The surface covered by this nanobody was made of a helix, a strand and the loop between them, with hydrophobic side chains lying among charged ones. It belonged to the CRISPR-associated endoribonuclease Cas2 of Propionibacterium freudenreichii.

The target sequence: MSRRDSHCFLIAYDVPDDRRRTRLATVLKGYGERVQYSVFMVDCPPSHLLVLRHDLTDAMDIDEDSVVICDLGMSTSADAQRITWLGGQRYQSGGRSIII

The starting nanobody: EVQLVESGGGLVQPGGSLRLSCAASGFTISDSIISWVRQAPGKGLEWIGRISMSGKTKYNPSLKSLVTISRDNSKNTLYLQMNSLRAEDTATYYCAKGNPGIISGATPIEGLAYWGQGTTVTVSS

Backbone model:
Amino acid sequence: MSRRDSHCFLIAYDVPDDRRRTRLATVLKGYGERVQYSVFMVDCPPSHLLVLRHDLTDAMDIDEDSVVICDLGMSTSADAQRITWLGGQRYQSGGRSIII
Amino acid sequence: EVQLVESGGGLVQPGGSLRLSCAASGFTISDSIISWVRQAPGKGLEWIGRISMSGKTKYNPSLKSLVTISRDNSKNTLYLQMNSLRAEDTATYYCAKGNPGIISGATPIEGLAYWGQGTTVTVSS
């Protein structure tokens, strides 16, 4: 039995081209949930993240696009300790909404 | 734990060629975007180019005709081939990579977080 836990990743992208942006979002929908227009949250083991990185790179033009992947730590505690939501809900992800 | 070690520098005559190596450890070189950067004596840092995870290259337009970046994944090593060297190419040459969480081929020098110690190239007759 593995002792590794899944991590929560916040993934943001800046993709000027409409077609590539839609393709990139389609890739991310297969792994996690949208939390902002160009931001997804993905819960997976780090090994699965390597596959996602490959899929993202194939869908993007690295000379025009950028993707930021932030490891928020183990999924069991990452949301409560590292994410604060301000304002009204825009797009619910992971079933969590926090208003301060 | 992430290390980059440059080698292959030395004295070369004008018009000559030189291949620099960048040996990587603590990560797989094909999982990162890695850049070459140089610094001439008394000058600032100058970005030379980078190689992407897929092996595609991009170069500083002013150096494009003089340099070629390649890698050998089986040796976990990056290369910089330099041709038609001139005195102004005298510099310390570095390989560097950005934060592993950033996928962008347009990473500026300010975004490079891991650097080798550099290898010095002197072009002189």
């Amino acid at each position: 039995m593995s002792r590794r836990d899944s991590h929560c990743f916040l993934i943001a992208y800046d993709v000027p081209d409409d077609r590539r942006r839609t393709r990139l979002a389609t890739v991310l929908k297969g792994y996690g949930e949208r939390v902002q227009y160009s931001v997804f949250m993905v819960d997976c083991p780090p090994s699965h993240l390597l596959v996602l990185r490959h899929d993202l790179t194939d869908a993007m033009d690295i000379d025009e696009d950028s993707v930021v992947i932030c490891d928020l730590g183990m999924s069991t505690s990452a949301d409560a300790q590292r994410i604060t939501w301000l304002g009204g809900q825009r797009y619910q992800s992971g079933g969590r909404s926090i208003i301060i | 734990e992430v290390q980059l070690v440059e080698s292959g520098g030395g004295l070369v005559q004008p018009g000559g060629s030189l291949r620099l190596s960048c040996a990587a450890s603590g990560f797989t070189i094909s999982d990162s975007i890695i850049s070459w950067v140089r610094q001439a004596p008394g000058k600032g840092l100058e970005w030379i180019g980078r190689i992407s995870m897929s092996g595609k290259t991009k170069y500083n337009p002013s150096l494009k005709s003089l340099v070629t970046i390649s890698r050998d994944n089986s040796k976990n090593t990056l290369y910089l081939q330099m041709n038609s060297l001139r005195a102004e190419d005298t510099a310390t040459y570095y390989c560097a990579k950005g934060n592993p969480g950033i996928i962008s081929g347009a990473t500026p020098i300010e975004g490079l977080a891991y650097w080798g110690q550099g290898t010095t190239v002197t072009v002189s007759s």

Every structure and effect on binding here was computed, so take each as a plausible guess, since nothing was measured. Residues are numbered sequentially along each chain, without an antibody numbering scheme.

At the start, the nanobody's third binding loop, CDR3, made backbone hydrogen bonds to target Arg53, Ile62, Val67 and Ile69. CDR2 met target Thr57, Ile62 and Asp63, while CDR1 reached the helix. Each trial altered the working design, the best so far, and a replacement was kept only if it ranked better.

## Trial 1: position 106

We begin with glycine in place of Ala106, a CDR3 residue that grazed target Ile62 and Asp63. The variant ranked worse and could not be placed reliably on the target. Glycine may have made the loop too flexible.

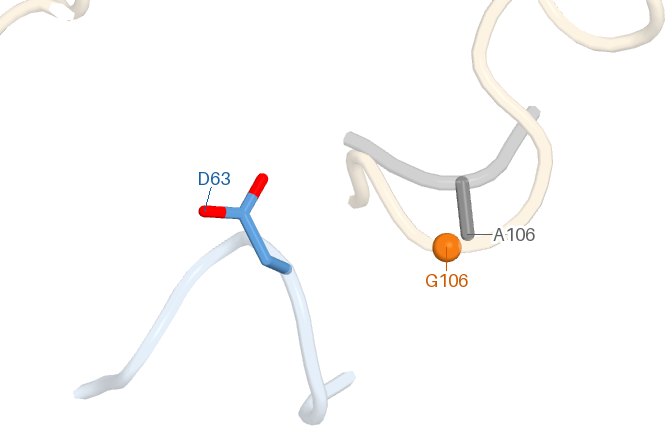
Glycine (orange) in place of binder Ala106 (gray), with target Asp63 (blue). Throughout, dashed lines are the polar contacts of just the one model drawn; the discussion ignores those that don't recur across predictions.

## Trial 2: position 103

Next came leucine in place of Ile103, which rested against target Arg53, Met60 and Val67 and bonded to the Val67 backbone. This was a far poorer predicted binder, with no convincing bound arrangement. The two side chains are the same size, so shape probably mattered.

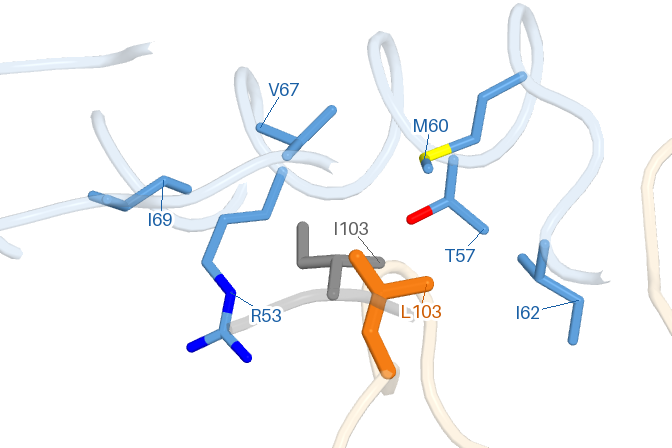
Leucine in place of binder Ile103, among target residues including Arg53, Met60 and Val67.

## Trial 3: position 50

In CDR2, Arg50 lay against target Ile62 and formed a salt bridge with Asp63. Methionine in its place was predicted to impair binding severely. No dependable complex emerged, plausibly because a neutral side chain could not supply that charge pair.

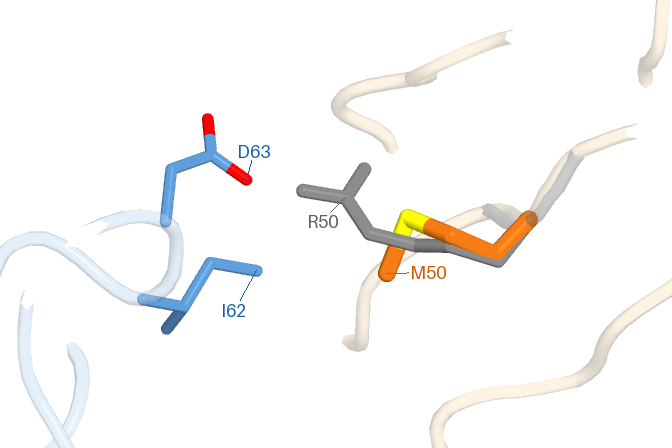
Methionine in place of binder Arg50, overlaid on the earlier design's pose, with target Ile62 and Asp63.

## Trial 4: position 100

Aspartate went in place of Pro100, whose backbone took a hydrogen bond from target Arg53. The variant ranked better and became the working design. Asp100 pressed against that arginine and formed a salt bridge with it, while binder Asp31 gained contact with target Leu50. Pairing opposite charges was the likely benefit.

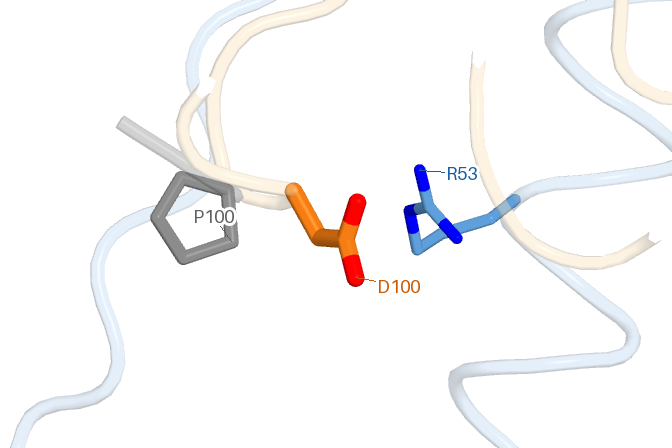
Aspartate in place of binder Pro100, with target Arg53.

## Trial 5: position 101

Binder Gly101 shared a backbone hydrogen bond with target Ile69. Asparagine in its place was predicted to improve binding and was carried forward. It kept the bond and added packing against Ile69, which apparently outweighed the loss of a salt bridge between binder Lys58 and target Asp63.

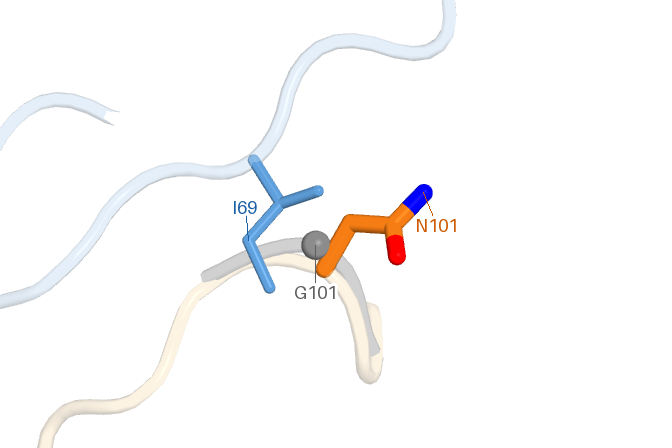
Asparagine in place of binder Gly101, with target Ile69.

## Trial 6: position 105

What about serine in place of Gly105, whose backbone bonded to that of target Ile62? It ranked about the same, so glycine stayed. Serine preserved the bond, and both it and binder Ile33 now leaned on Ile62. Binder Lys58 regained its salt bridge, and Ser104 bonded to the backbone of target Asp65. Notice that these extra contacts brought no clear predicted gain.

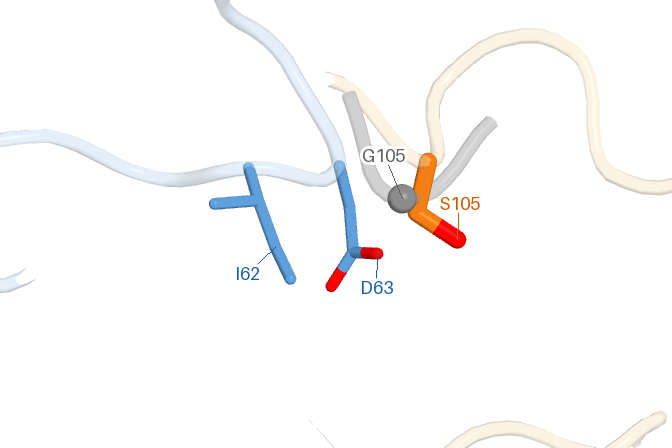
Serine in place of binder Gly105, with target Ile62 and Asp63.

## Trial 7: position 103

By now, binder Ile103 touched target Leu56 as well as Arg53, Met60 and Val67. With threonine in its place, the design ranked far worse, and its position on the target became uncertain. Threonine branches like isoleucine but is smaller and polar. Taken with leucine, this suggested a need for both shape and hydrophobic bulk.

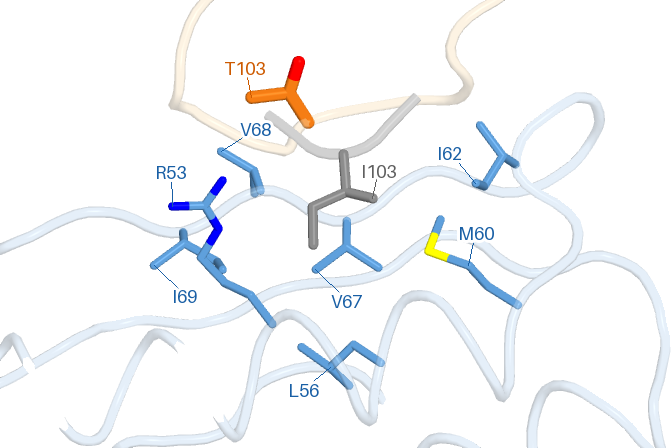
Threonine in place of binder Ile103, among target residues including Arg53, Leu56, Met60 and Val67.

## Trial 8: position 31

In CDR1, Asp31 touched target Leu50 and hydrogen-bonded to His54 and, through its backbone, Arg53. Leucine in its place gave a poorer predicted binder. Of those contacts, only the backbone bond survived. Binder Met53 also lost target His54, and binder Asp100 lost its packing and salt bridge with target Arg53. The aspartate may therefore have steadied several contacts along the helix.

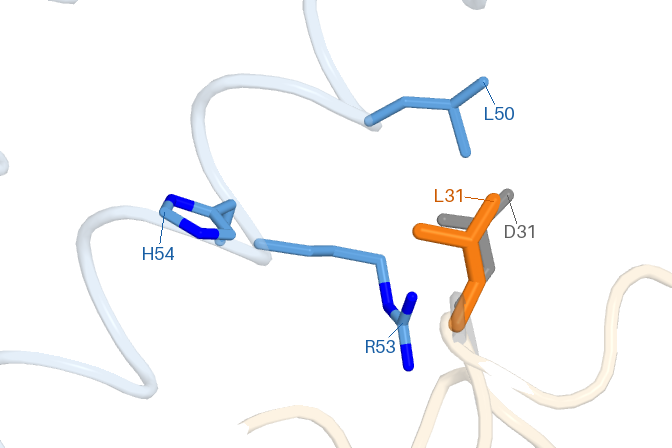
Leucine in place of binder Asp31, with target Leu50, Arg53 and His54.

## Trial 9: position 102

Methionine was tried in place of Ile102, which only brushed target Val67. The variant ranked far worse. Methionine did settle against target Val68, so the contacts did not explain the result.

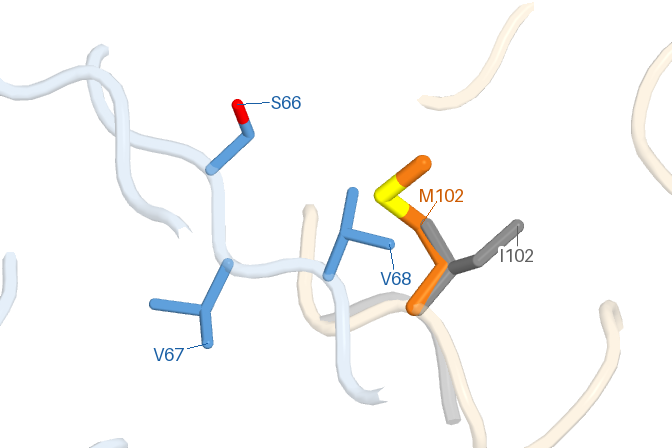
Methionine in place of binder Ile102, with target Ser66, Val67 and Val68.

## Trial 10: position 53

The binder's Met53 lay across the target helix at Arg53, His54 and Thr57. Arginine in its place was predicted to impair binding greatly. No trustworthy placement was found, perhaps because a bulkier, positive side chain fitted badly beside the target's own arginine.

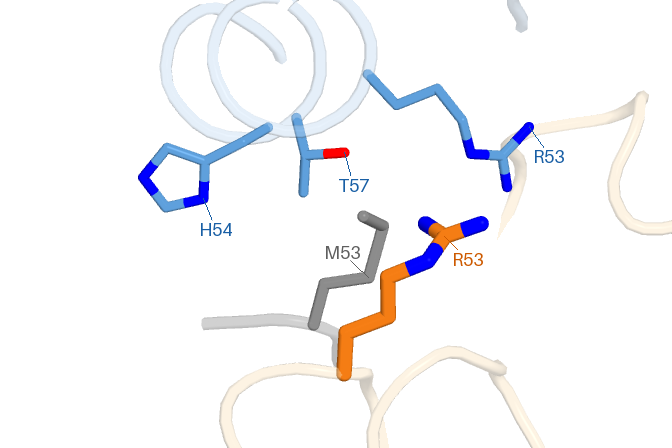
Arginine in place of binder Met53, with target Arg53, His54 and Thr57.

## Trial 11: position 53

Tyrosine in place of Met53 offered an aromatic ring to the same helix residues. It was a far poorer predicted binder, again without a reliable complex. Since tyrosine is neutral, charge could not explain both results, and a slim, nonpolar chain probably suited this spot.

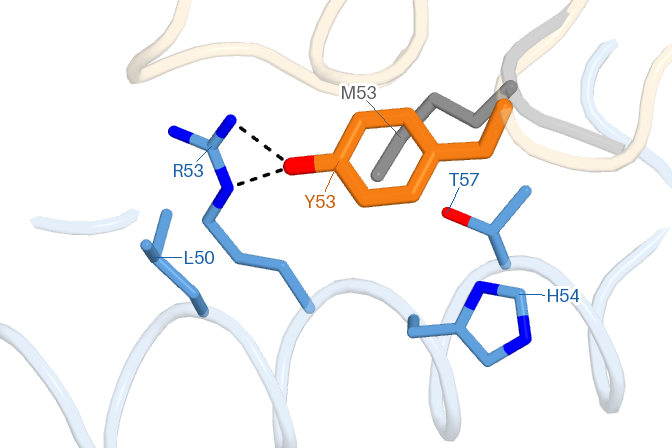
Tyrosine in place of binder Met53, with target Leu50, Arg53, His54 and Thr57.

## Trial 12: position 101

Binder Asn101 held target Ile69 through packing and a backbone bond. With tyrosine in its place, the design ranked worse. Tyrosine retained both interactions and also reached target Leu49, leaving no obvious cause in the contacts.

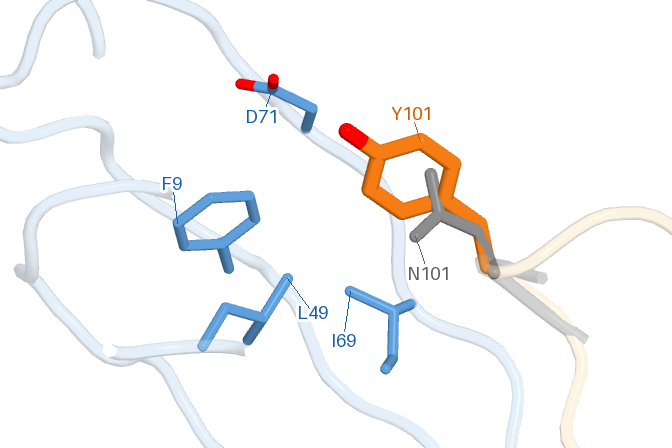
Tyrosine in place of binder Asn101, with target Phe9, Leu49, Ile69 and Asp71.

## Trial 13: position 100

Then came glutamate in place of Asp100, which engaged target Arg53 through packing, a salt bridge and a backbone hydrogen bond. It ranked far worse and yielded no credible bound structure. The charge was unchanged, so the extra carbon presumably upset the local geometry.

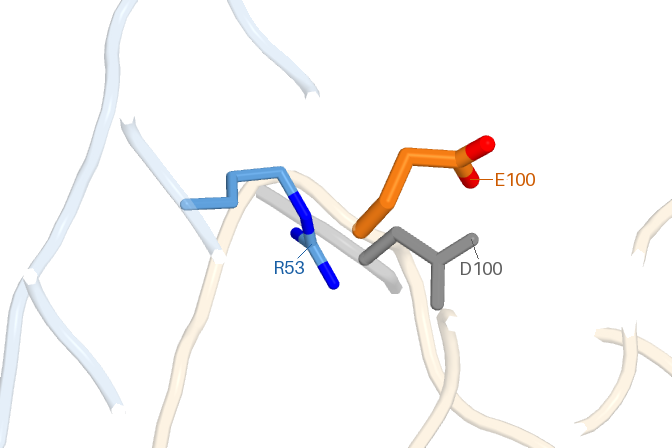
Glutamate in place of binder Asp100, with target Arg53.

## Trial 14: position 106

Tryptophan went in place of Ala106, still at the fringe of target Ile62 and Asp63. This was predicted to impair binding. The ring found no lasting contact, while binder Arg50 and Lys58 lost their packing against target Ile62 and Asp63, respectively. Alanine may have restrained the loop more than glycine without crowding it like tryptophan.

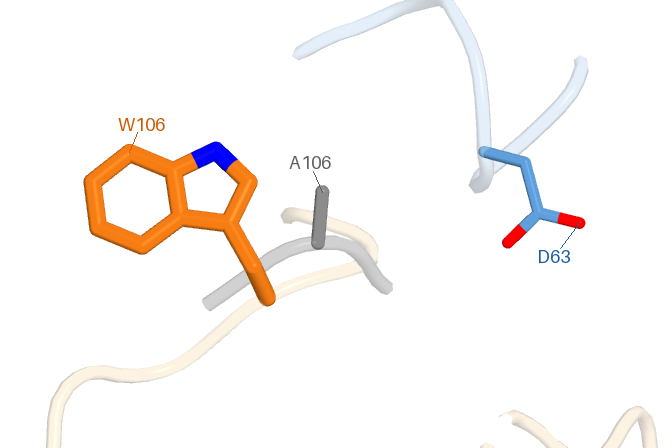
Tryptophan in place of binder Ala106, with target Asp63.

## Trial 15: position 105

Consider glutamate in place of Gly105, the backbone partner of target Ile62. The result was a poorer predicted binder. Glutamate kept the bond and leaned on Ile62, binder Lys58 paired with target Asp63, and binder Ser104 met target Ser66. However, binder Ile103 lost contact with target Arg53. A long acidic chain may have shifted the loop where the small serine had been tolerated.

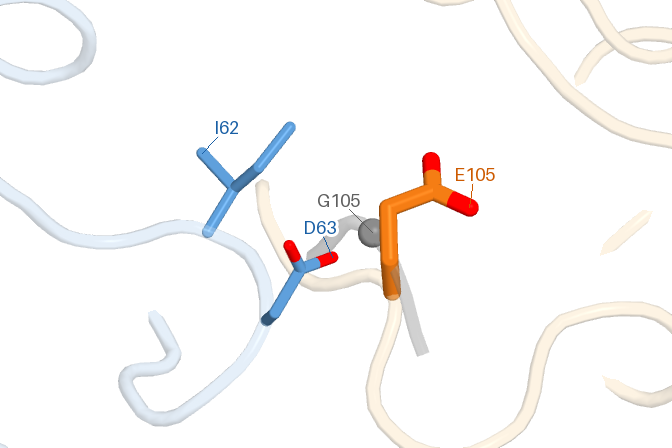
Glutamate in place of binder Gly105, with target Ile62 and Asp63.

## Trial 16: position 101

Isoleucine was put in place of Asn101, which still lay against target Ile69 and bonded to its backbone. The variant ranked far worse. Isoleucine merely skimmed target Val68 and Ile69, and the backbone bond was gone, although binder Ser104 gained contact with target Ser66. Branching so near the backbone may have prevented a pairing that glycine, asparagine and tyrosine all allowed.

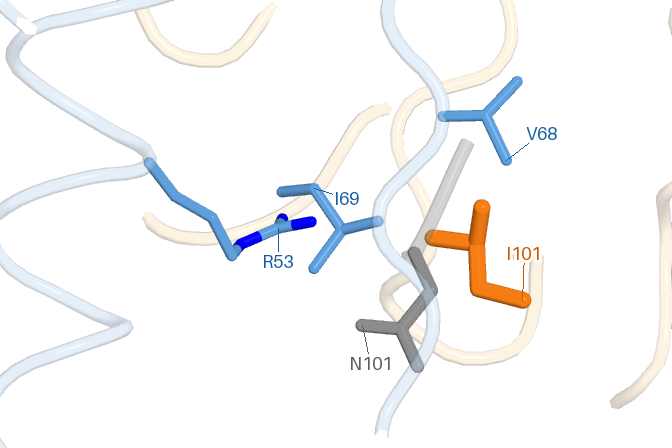
Isoleucine in place of binder Asn101, with target Arg53, Val68 and Ile69.

## Trial 17: position 52

In CDR2, Ser52 hardly reached target Ile62. Aspartate in its place gave a better predicted binder and was kept. Its own contact remained marginal, but binder Ser54 gained a hydrogen bond to target Asp58, binder Lys58 a salt bridge to target Asp63, and binder Ser104 packing against target Ser66. The benefit was probably indirect, through the positioning of CDR2.

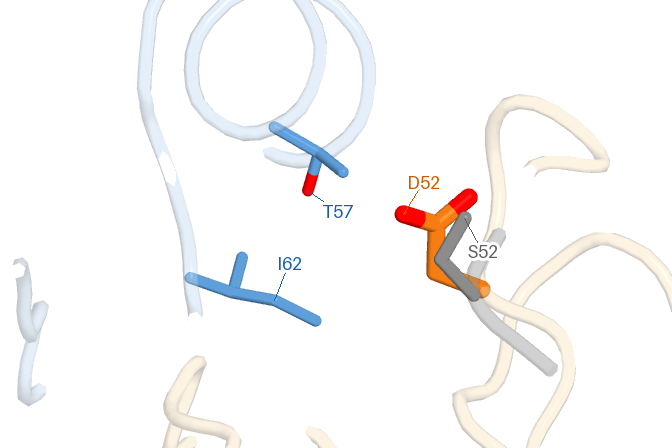
Aspartate in place of binder Ser52, with target Thr57 and Ile62.

## What the predictions favored

The best design overall: EVQLVESGGGLVQPGGSLRLSCAASGFTISDSIISWVRQAPGKGLEWIGRIDMSGKTKYNPSLKSLVTISRDNSKNTLYLQMNSLRAEDTATYYCAKGNDNIISGATPIEGLAYWGQGTTVTVSS

It carried aspartate in place of Ser52, aspartate in place of Pro100 and asparagine in place of Gly101. It ranked far better than the start, and its interface was predicted with moderate confidence.

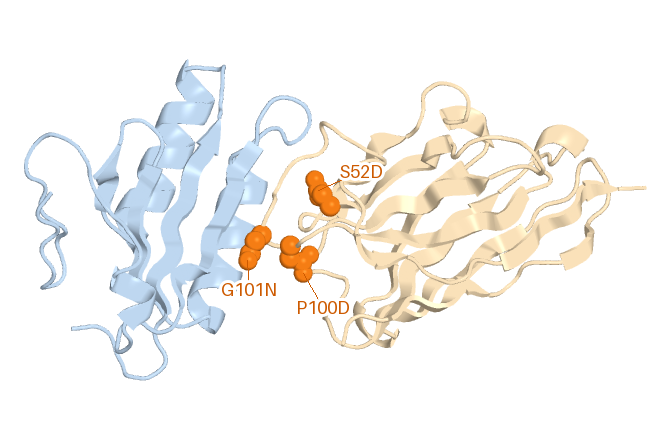
The whole final complex, with the target pale blue, the binder pale orange, and binder Asp52, Asp100 and Asn101 as orange spheres.

So what did this target want? The predictions favored a CDR3 whose positions 101, 103 and 105 bonded to the backbone of target Ile69, Val67 and Ile62. The preferred residues were asparagine at 101, isoleucine at 102 and 103, glycine or serine at 105, and alanine at 106.

Facing the target helix, they favored binder Asp31, a slim methionine at 53 and a short acid at 100, although in the final model Asp100 rested against target Arg53 without a clear salt bridge. Facing target Asp63, they favored the positive binder Arg50, accompanied by Lys58 and apparently helped indirectly by Asp52.

They argued against removing the charge at binder positions 31 or 50, branching close to the backbone at 101, and adding much bulk at 53, 101, 105 or 106. Even leucine at 103 and glutamate at 100, conservative as they looked, carried large predicted costs.